Designing a nanobody against the phosphocarrier protein NPr

The nanobody covers a patch of NPr, from Enterobacterales, where two helices lie beside a loop and a strand edge. The surface mixes lysines with small polar and hydrophobic side chains.

Target sequence: MIKETLTLNNKTGLHARPASAIAKIVGKCQSKVEFISRDKVIKGKSVIGLMTAGITGGAKVEVICEGTDEEAVFLEIKALFNAGFGEE

Starting nanobody: QVQLQESGGGSVQAGGSLKLSCAASGRISSILIMGWFRQAPGQDREFVATISDDGDTNYADSVKGRFTISRDNAKNTGYLQMNSLKPEDTAVYYCAADIRLRGSSLPFELYWGQGTQVTVSS

This is the structural model for those sequences.
């Protein structure tokens, strides 16, 4: 199990495009992926769940990955967060 | 392949009620979350309410206590009961859903409806 805090490095937050990018990664992996923000558990495979979590730019978000490919999926998600999803 | 069709929009006086429906049709295997968003002229689309396949709901603070979201999983249809409507609720209301297609083992994808106008007069 990987449980790590990531910082969202864009200024517009987790809107439809970043949310879709995450859900695509999570939907292809074997691991269960969840996000925790403000005491809410968000399913990583849900575009709507991610968009509506109230995750703004610069927010800290806990990511939980558990499964056979947990390390690979975590690194992909971390790369997206660090790159700000290609947004400023 | 998949269509979301909103209905139930219209004009109403402040304090009134409307009930929106969103019917999903096509090659649908399952729907994870259904939701409603709205967009007023000159503003960004904003979240209104969501309901998951297990019945969990979430509401924007501006509509809590006035709006109720529900869904009928057998009909692939979501509903938004809007009570105590205010002029600031005037917007185009969009249905959205996380849908997995029939015959696909791959991820849920986001689909949008065409929108339905809600106008609340003072």
């Amino acid at each position: 199990m990987i449980k790590e805090t990531l910082t969202l490095n864009n200024k517009t937050g987790l809107h439809a495009r970043p949310a879709s990018a995450i859900a695509k990664i999570v939907g292809k992996c074997q691991s269960k992926v969840e996000f925790i923000s403000r005491d809410k558990v968000i399913k990583g495979k849900s575009v709507i769940g991610l968009m509506t979590a109230g995750i703004t730019g610069g927010a800290k978000v806990e990511v939980i990955c558990e499964g056979t490919d947990e390390e690979a999926v975590f690194l992909e998600i971390k790369a997206l967060f660090n790159a700000g999803f290609g947004e400023e | 392949q998949v269509q979301l069709q909103e209905s139930g929009g219209g004009s109403v006086q402040a304090g009134g009620s409307l009930k929106l429906s969103c019917a999903a049709s096509g090659r649908i295997s399952s729907i994870l979350i259904m939701g409603w968003f709205r967009q007023a002229p000159g503003q960004d689309r904003e979240f209104v309410a969501t309901i998951s396949d297990d019945g969990d709901t979430n509401y924007a603070d501006s509509v809590k206590g006035r709006f109720t979201i529900s869904r009928d999983n057998a009909k692939n249809t979501g509903y938004l009961q809007m009570n105590s409507l205010k002029p600031e609720d005037t917007a185009v209301y969009y249905c959205a859903a996380d849908i997995r297609l029939r015959g696909s083992s791959l991820p849920f994808e986001l689909y949008w409806g065409q929108g339905t106008q809600v106008t609340v007069s003072s």

Residues are numbered sequentially along each chain, not by an antibody scheme. Every structure and binding verdict here is computed, not measured. Each variant is built on the best design so far, called the template, and compared with it. All substitutions are in the nanobody.

1. Q: L32 in CDR1 rests against target K45 and S46, and F108 in CDR3 against K45. What do L32->R and F108->Y do? A: Predicted binding is much weaker, and no reliable pose emerges. Arginine may be repelled by K45, but the substitutions cannot be separated.

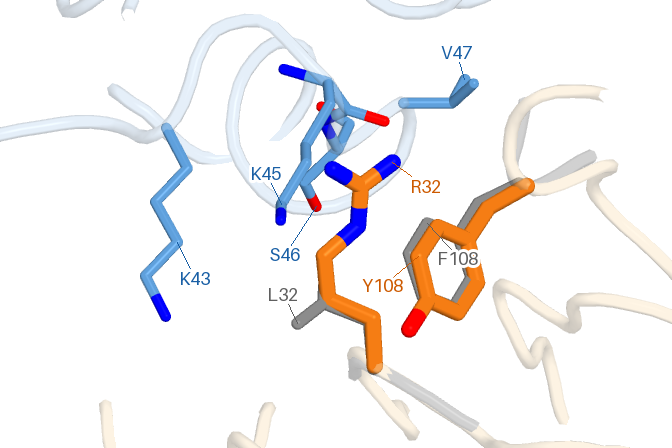
L32->R and F108->Y laid onto the template's pose near target K45 and S46, with old side chains gray, new ones orange and target residues blue. The close-ups each come from a single predicted structure, whose polar contacts are dashed; the text follows the consensus of the predictions, so the two can differ.

2. Q: Neither S52 in CDR2 nor L106 in CDR3 holds a steady target contact. How do S52->D and L106->S fare? A: Predicted affinity is higher, and both enter the template. D52 only grazes target K43, but nanobody D53 and D54 now form salt bridges with it, and I33 reaches target S46. S106 makes no steady contact. A more acidic CDR2 plausibly suits the lysine, though neither substitution is tested alone.

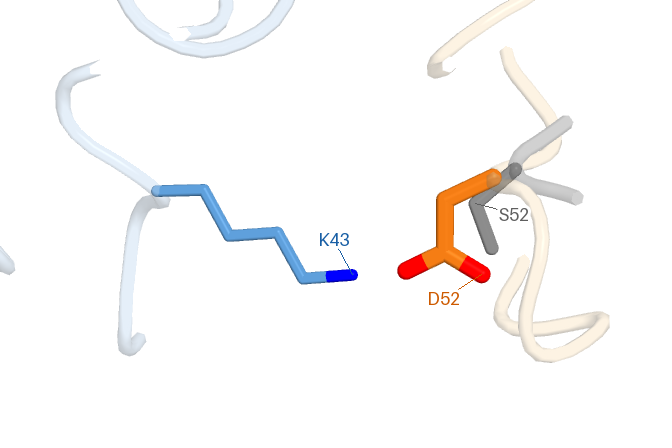
S52->D beside target K43.

3. Q: L32 lies on target K45 and S46, while N58 in CDR2 hydrogen-bonds to target K40. What follows from L32->Q with N58->E? A: By the model, this variant is far less likely to bind. Its placement is uncertain, leaving no contacts to show which change matters.

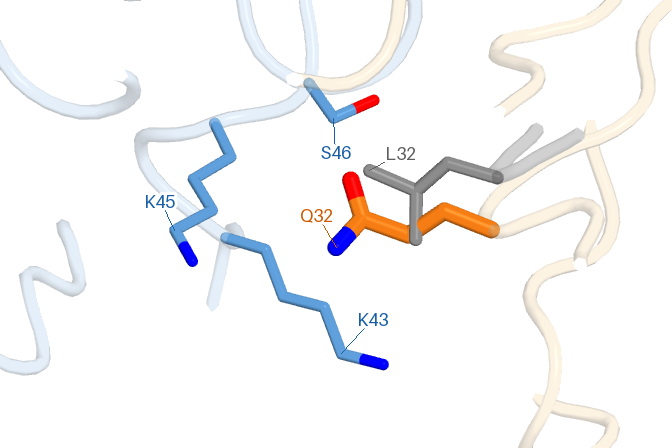
L32->Q near target K43, K45 and S46.

4. Q: I33 in CDR1 touches target S46 and I48. D98 in CDR3 hydrogen-bonds to target S46 and the backbone of V47 and I48. What about I33->F with D98->G? A: The pair is predicted to be very harmful, with no dependable pose. Glycine cannot make those side-chain bonds, and phenylalanine may crowd the site.

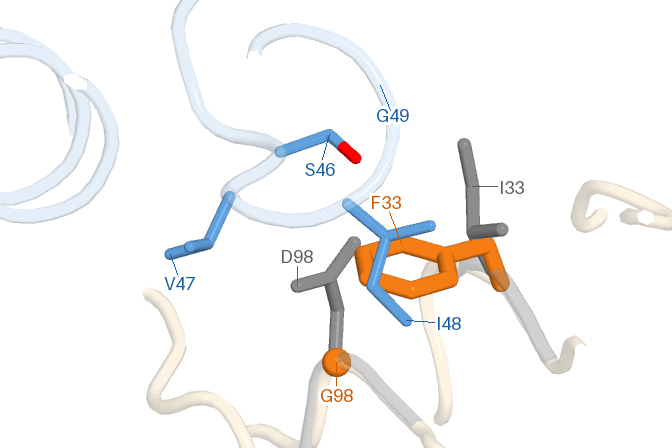
I33->F and D98->G laid onto the template's pose near target S46 to G49.

5. Q: What does L32->D do alone, replacing the leucine against target K45 and S46? A: It underperforms badly in silico, and the complex is unresolved. Despite the nearby lysine, an acid is no substitute, suggesting that leucine's nonpolar packing matters.

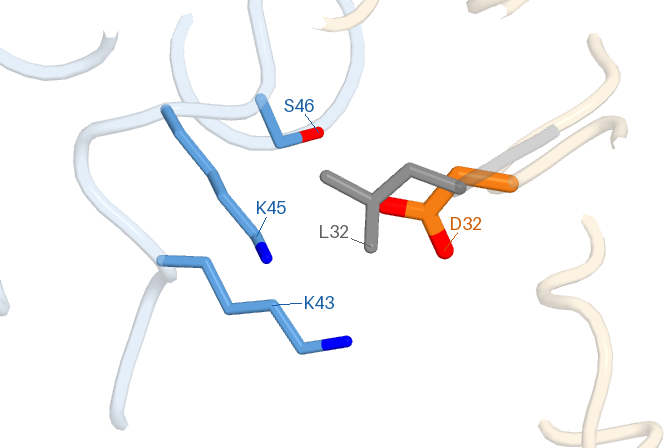
L32->D near target K43, K45 and S46.

6. Q: D98 hydrogen-bonds to the target's S46 to I48 stretch. How does D98->Y alone compare? A: Predicted affinity is far lower, and the model cannot place the nanobody confidently. Aspartate probably caps the exposed backbone NH groups where a target helix begins, a job ill suited to a bulky ring.

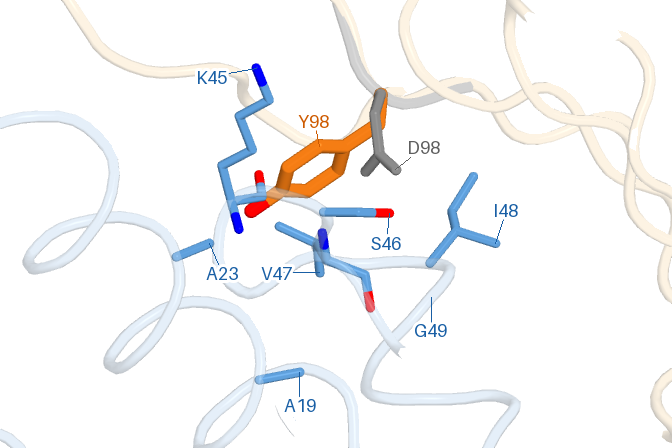
D98->Y laid onto the template's pose near target A23 and K45 to G49.

7. Q: What happens when L32->A shortens the side chain touching target K45 and S46? A: Predicted binding is much weaker, without a trustworthy pose. Alanine adds neither charge nor bulk, so losing leucine's nonpolar surface is the likely cause.

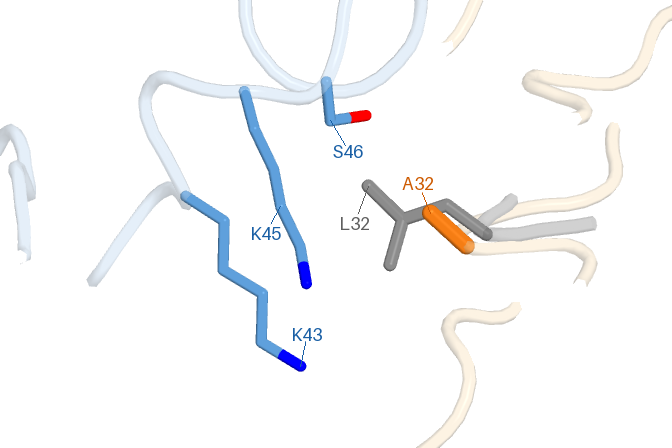
L32->A near target K43, K45 and S46.

8. Q: L32 contacts target K45 and S46, and I33 contacts S46 and I48. How do L32->S and I33->W fare together? A: The variant is far less likely to bind, by the model, and has no settled pose. Losing L32 could suffice, so tryptophan's effect stays unknown.

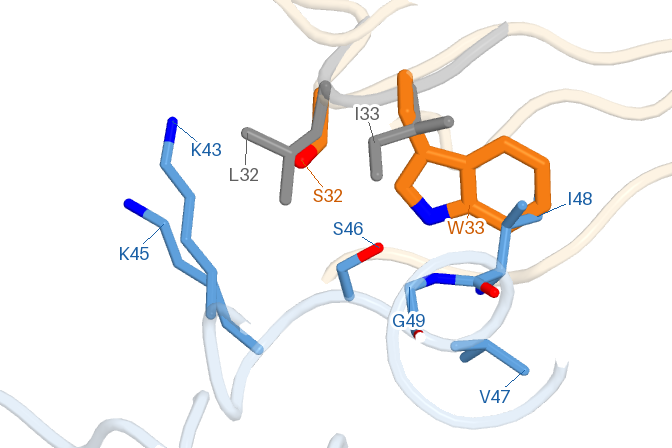
L32->S and I33->W laid onto the template's pose near target K43 and K45 to G49.

9. Q: D52 just brushes target K43. What does D52->Y do? A: It is predicted to be harmful. Y52 lies against target K43 and S46, but nanobody D53 loses its salt bridge, I33 leaves S46 and F108 leaves K45. The ring removes a charge and may displace its neighbours.

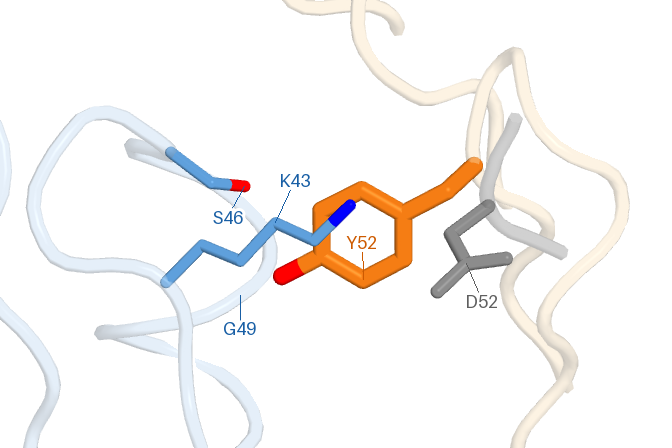
D52->Y near target K43, S46 and G49.

10. Q: And D52->Q, at that same light contact with target K43? A: Predicted affinity is lower. Q52 touches and hydrogen-bonds to K43, while framework F37 loses target M51. With serine, tyrosine and glutamine all found in lower-ranked designs, negative charge seems the useful feature here.

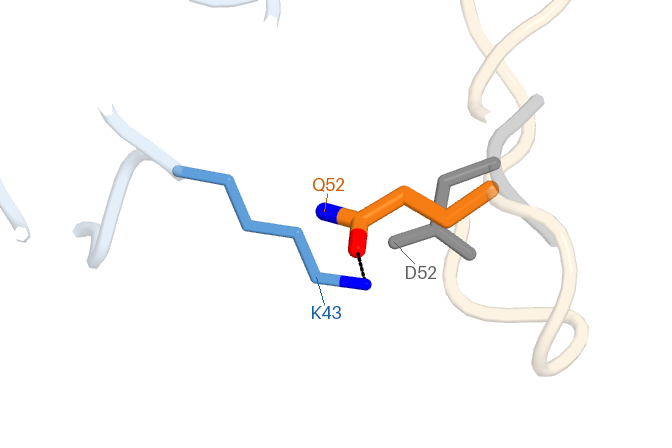
D52->Q beside target K43.

11. Q: In CDR3, A96 skims target I48, and L110 sits against V47, I48 and M51. What comes of A96->G with L110->F? A: The variant underperforms greatly in silico. G96 still skims I48, and F110 keeps V47 and I48 but loses M51. The ring may fit poorly, or glycine may loosen the loop.

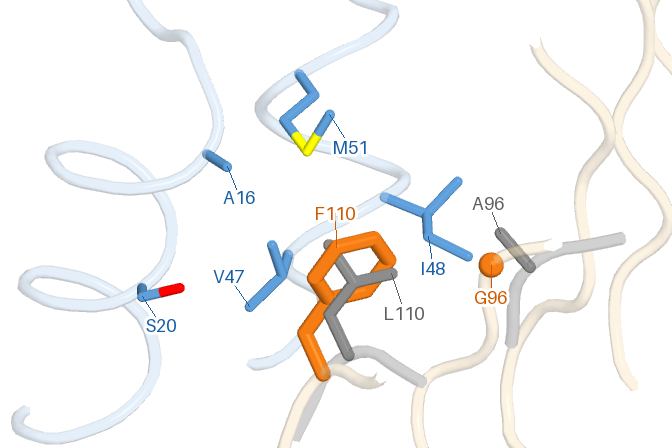
L110->F and A96->G near target V47, I48 and M51.

12. Q: N58 hydrogen-bonds to target K40, and D98 to S46 and the V47 and I48 backbone. What if N58->D and D98->N trade amide and acid? A: Predicted binding is far weaker, with no credible pose. Neutral asparagine may cap the helix less well, although N58->D could contribute.

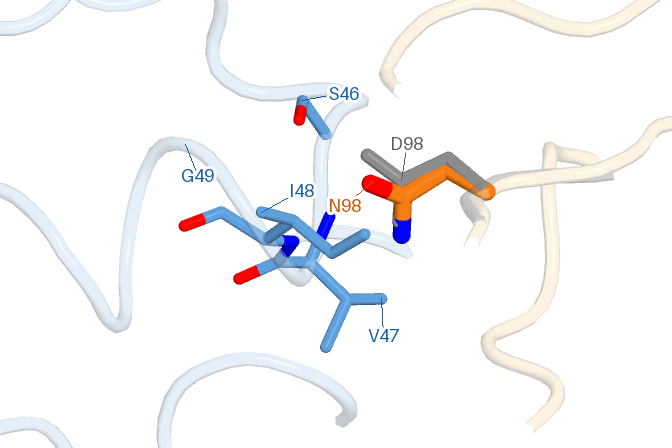
D98->N laid onto the template's pose near target S46 to G49.

13. Q: I33 touches target S46 and I48, and P107 in CDR3 touches K24 and G27. How do I33->L and P107->L compare? A: They outperform the template in silico and are carried forward. L33 keeps the same partners, L107 extends to target K28, and D98 loses some packing on V47. Leucine may cover the lysines' nonpolar stems better, but neither change is isolated.

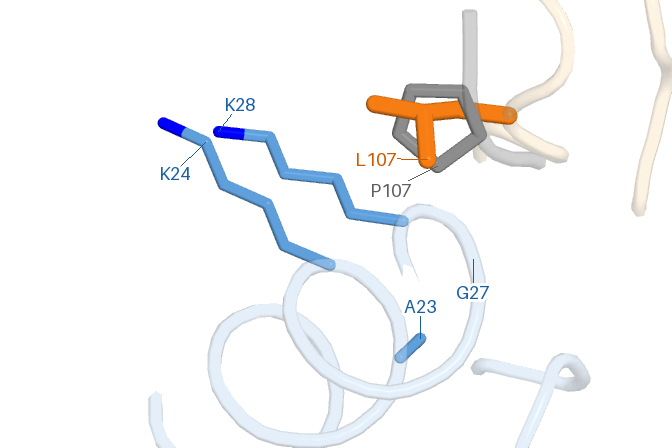
P107->L near target A23, K24, G27 and K28.

14. Q: L33 rests on target S46 and I48. What does L33->T do? A: It is predicted to be helpful and joins the template. T33 hydrogen-bonds to S46 and still touches I48. Nanobody T50 now meets target T52, N58 bonds to that residue's backbone, and D98 regains V47. Threonine's hydroxyl and methyl apparently suit this half-polar spot.

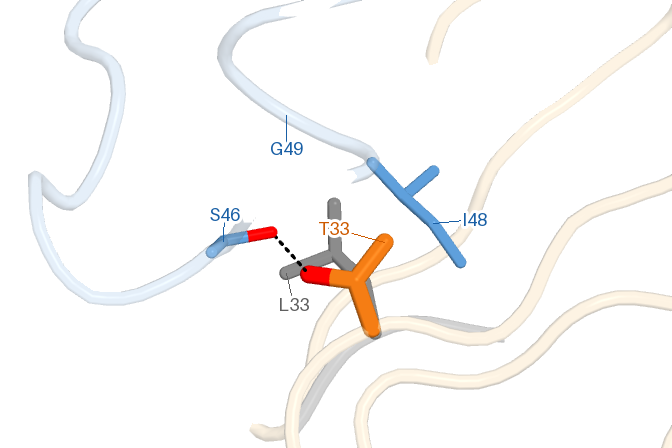
L33->T near target S46, I48 and G49.

15. Q: D98 bonds to the target's S46 to I48 stretch, and L107 lies on K24 and G27. What follows from D98->F with L107->E? A: Predicted affinity is much lower, and the pose is unreliable. Losing the aspartate's bonds could explain this, leaving glutamate's effect unclear.

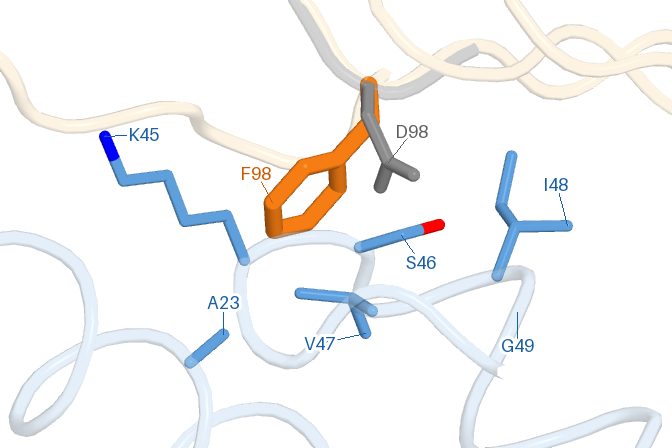
D98->F laid onto the template's pose near target A23 and K45 to G49.

16. Q: T33 bonds to target S46 and touches I48, while L110 touches V47 and I48. What do T33->I and L110->A do? A: By the model, binding is much less likely. Both positions keep their partners, but the hydrogen bond from position 33 disappears. Framework W112 gains target I48, while nanobody F37 and T50 lose target T52, and T50 also loses I48. The missing hydroxyl and reduced bulk may both count.

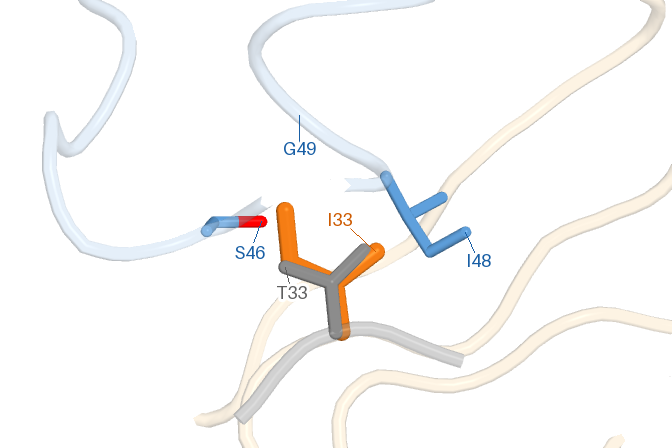
T33->I near target S46, I48 and G49.

17. Q: A97 in CDR3 grazes target I48, and L110 contacts V47 and I48. How do A97->V and L110->W fare? A: The pair is predicted to be very harmful. V97 still only grazes I48. W110 adds target A16 and M51, but nanobody F37 and T50 lose I48, and D98 loses packing on V47. Tryptophan may wedge the surfaces apart, though valine's share is unknown.

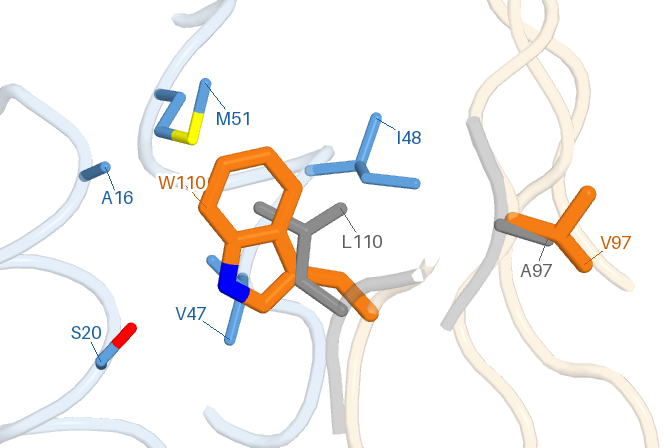
L110->W and A97->V near target A16, V47, I48 and M51.

The best design is variant 14, with far stronger predicted binding than the start and a confidently modelled interface. It carries I33->T, S52->D, L106->S and P107->L.

Final nanobody: QVQLQESGGGSVQAGGSLKLSCAASGRISSILTMGWFRQAPGQDREFVATIDDDGDTNYADSVKGRFTISRDNAKNTGYLQMNSLKPEDTAVYYCAADIRLRGSSSLFELYWGQGTQVTVSS

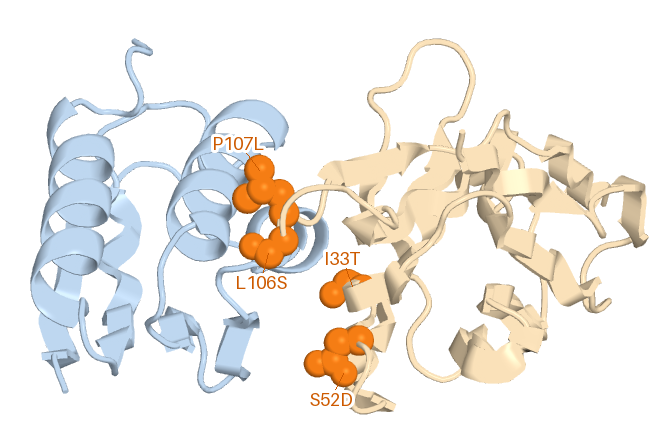
The final complex, with the target pale blue, the nanobody pale orange and side chains that differ from the start as orange spheres.

What does NPr want from a binder? The predictions favor a grip centred on target K45 to I48: aspartate at nanobody position 98 for the exposed backbone, leucine at 32 against K45 and S46, and threonine at 33 to bond with S46 and touch I48. They also favor an acidic CDR2, where D52, D53 and D54 all form salt bridges with target K43 in the final model.

Around this core, nanobody F37 and F47 cover the target helix bearing M51 and T52, F108 rests on K45, and L110 covers V47 and I48. L107 lies on target K24 and G27, and S106 bonds to the G27 backbone. The evidence for positions 106, 107 and 110 comes only from paired substitutions.

The predictions argue against small or polar residues at 32, replacing D98, and neutral residues at 52. More tentatively, they discourage shrinking L110 or making it aromatic. A new contact is no guarantee of stronger predicted binding, especially when neighbouring contacts are lost.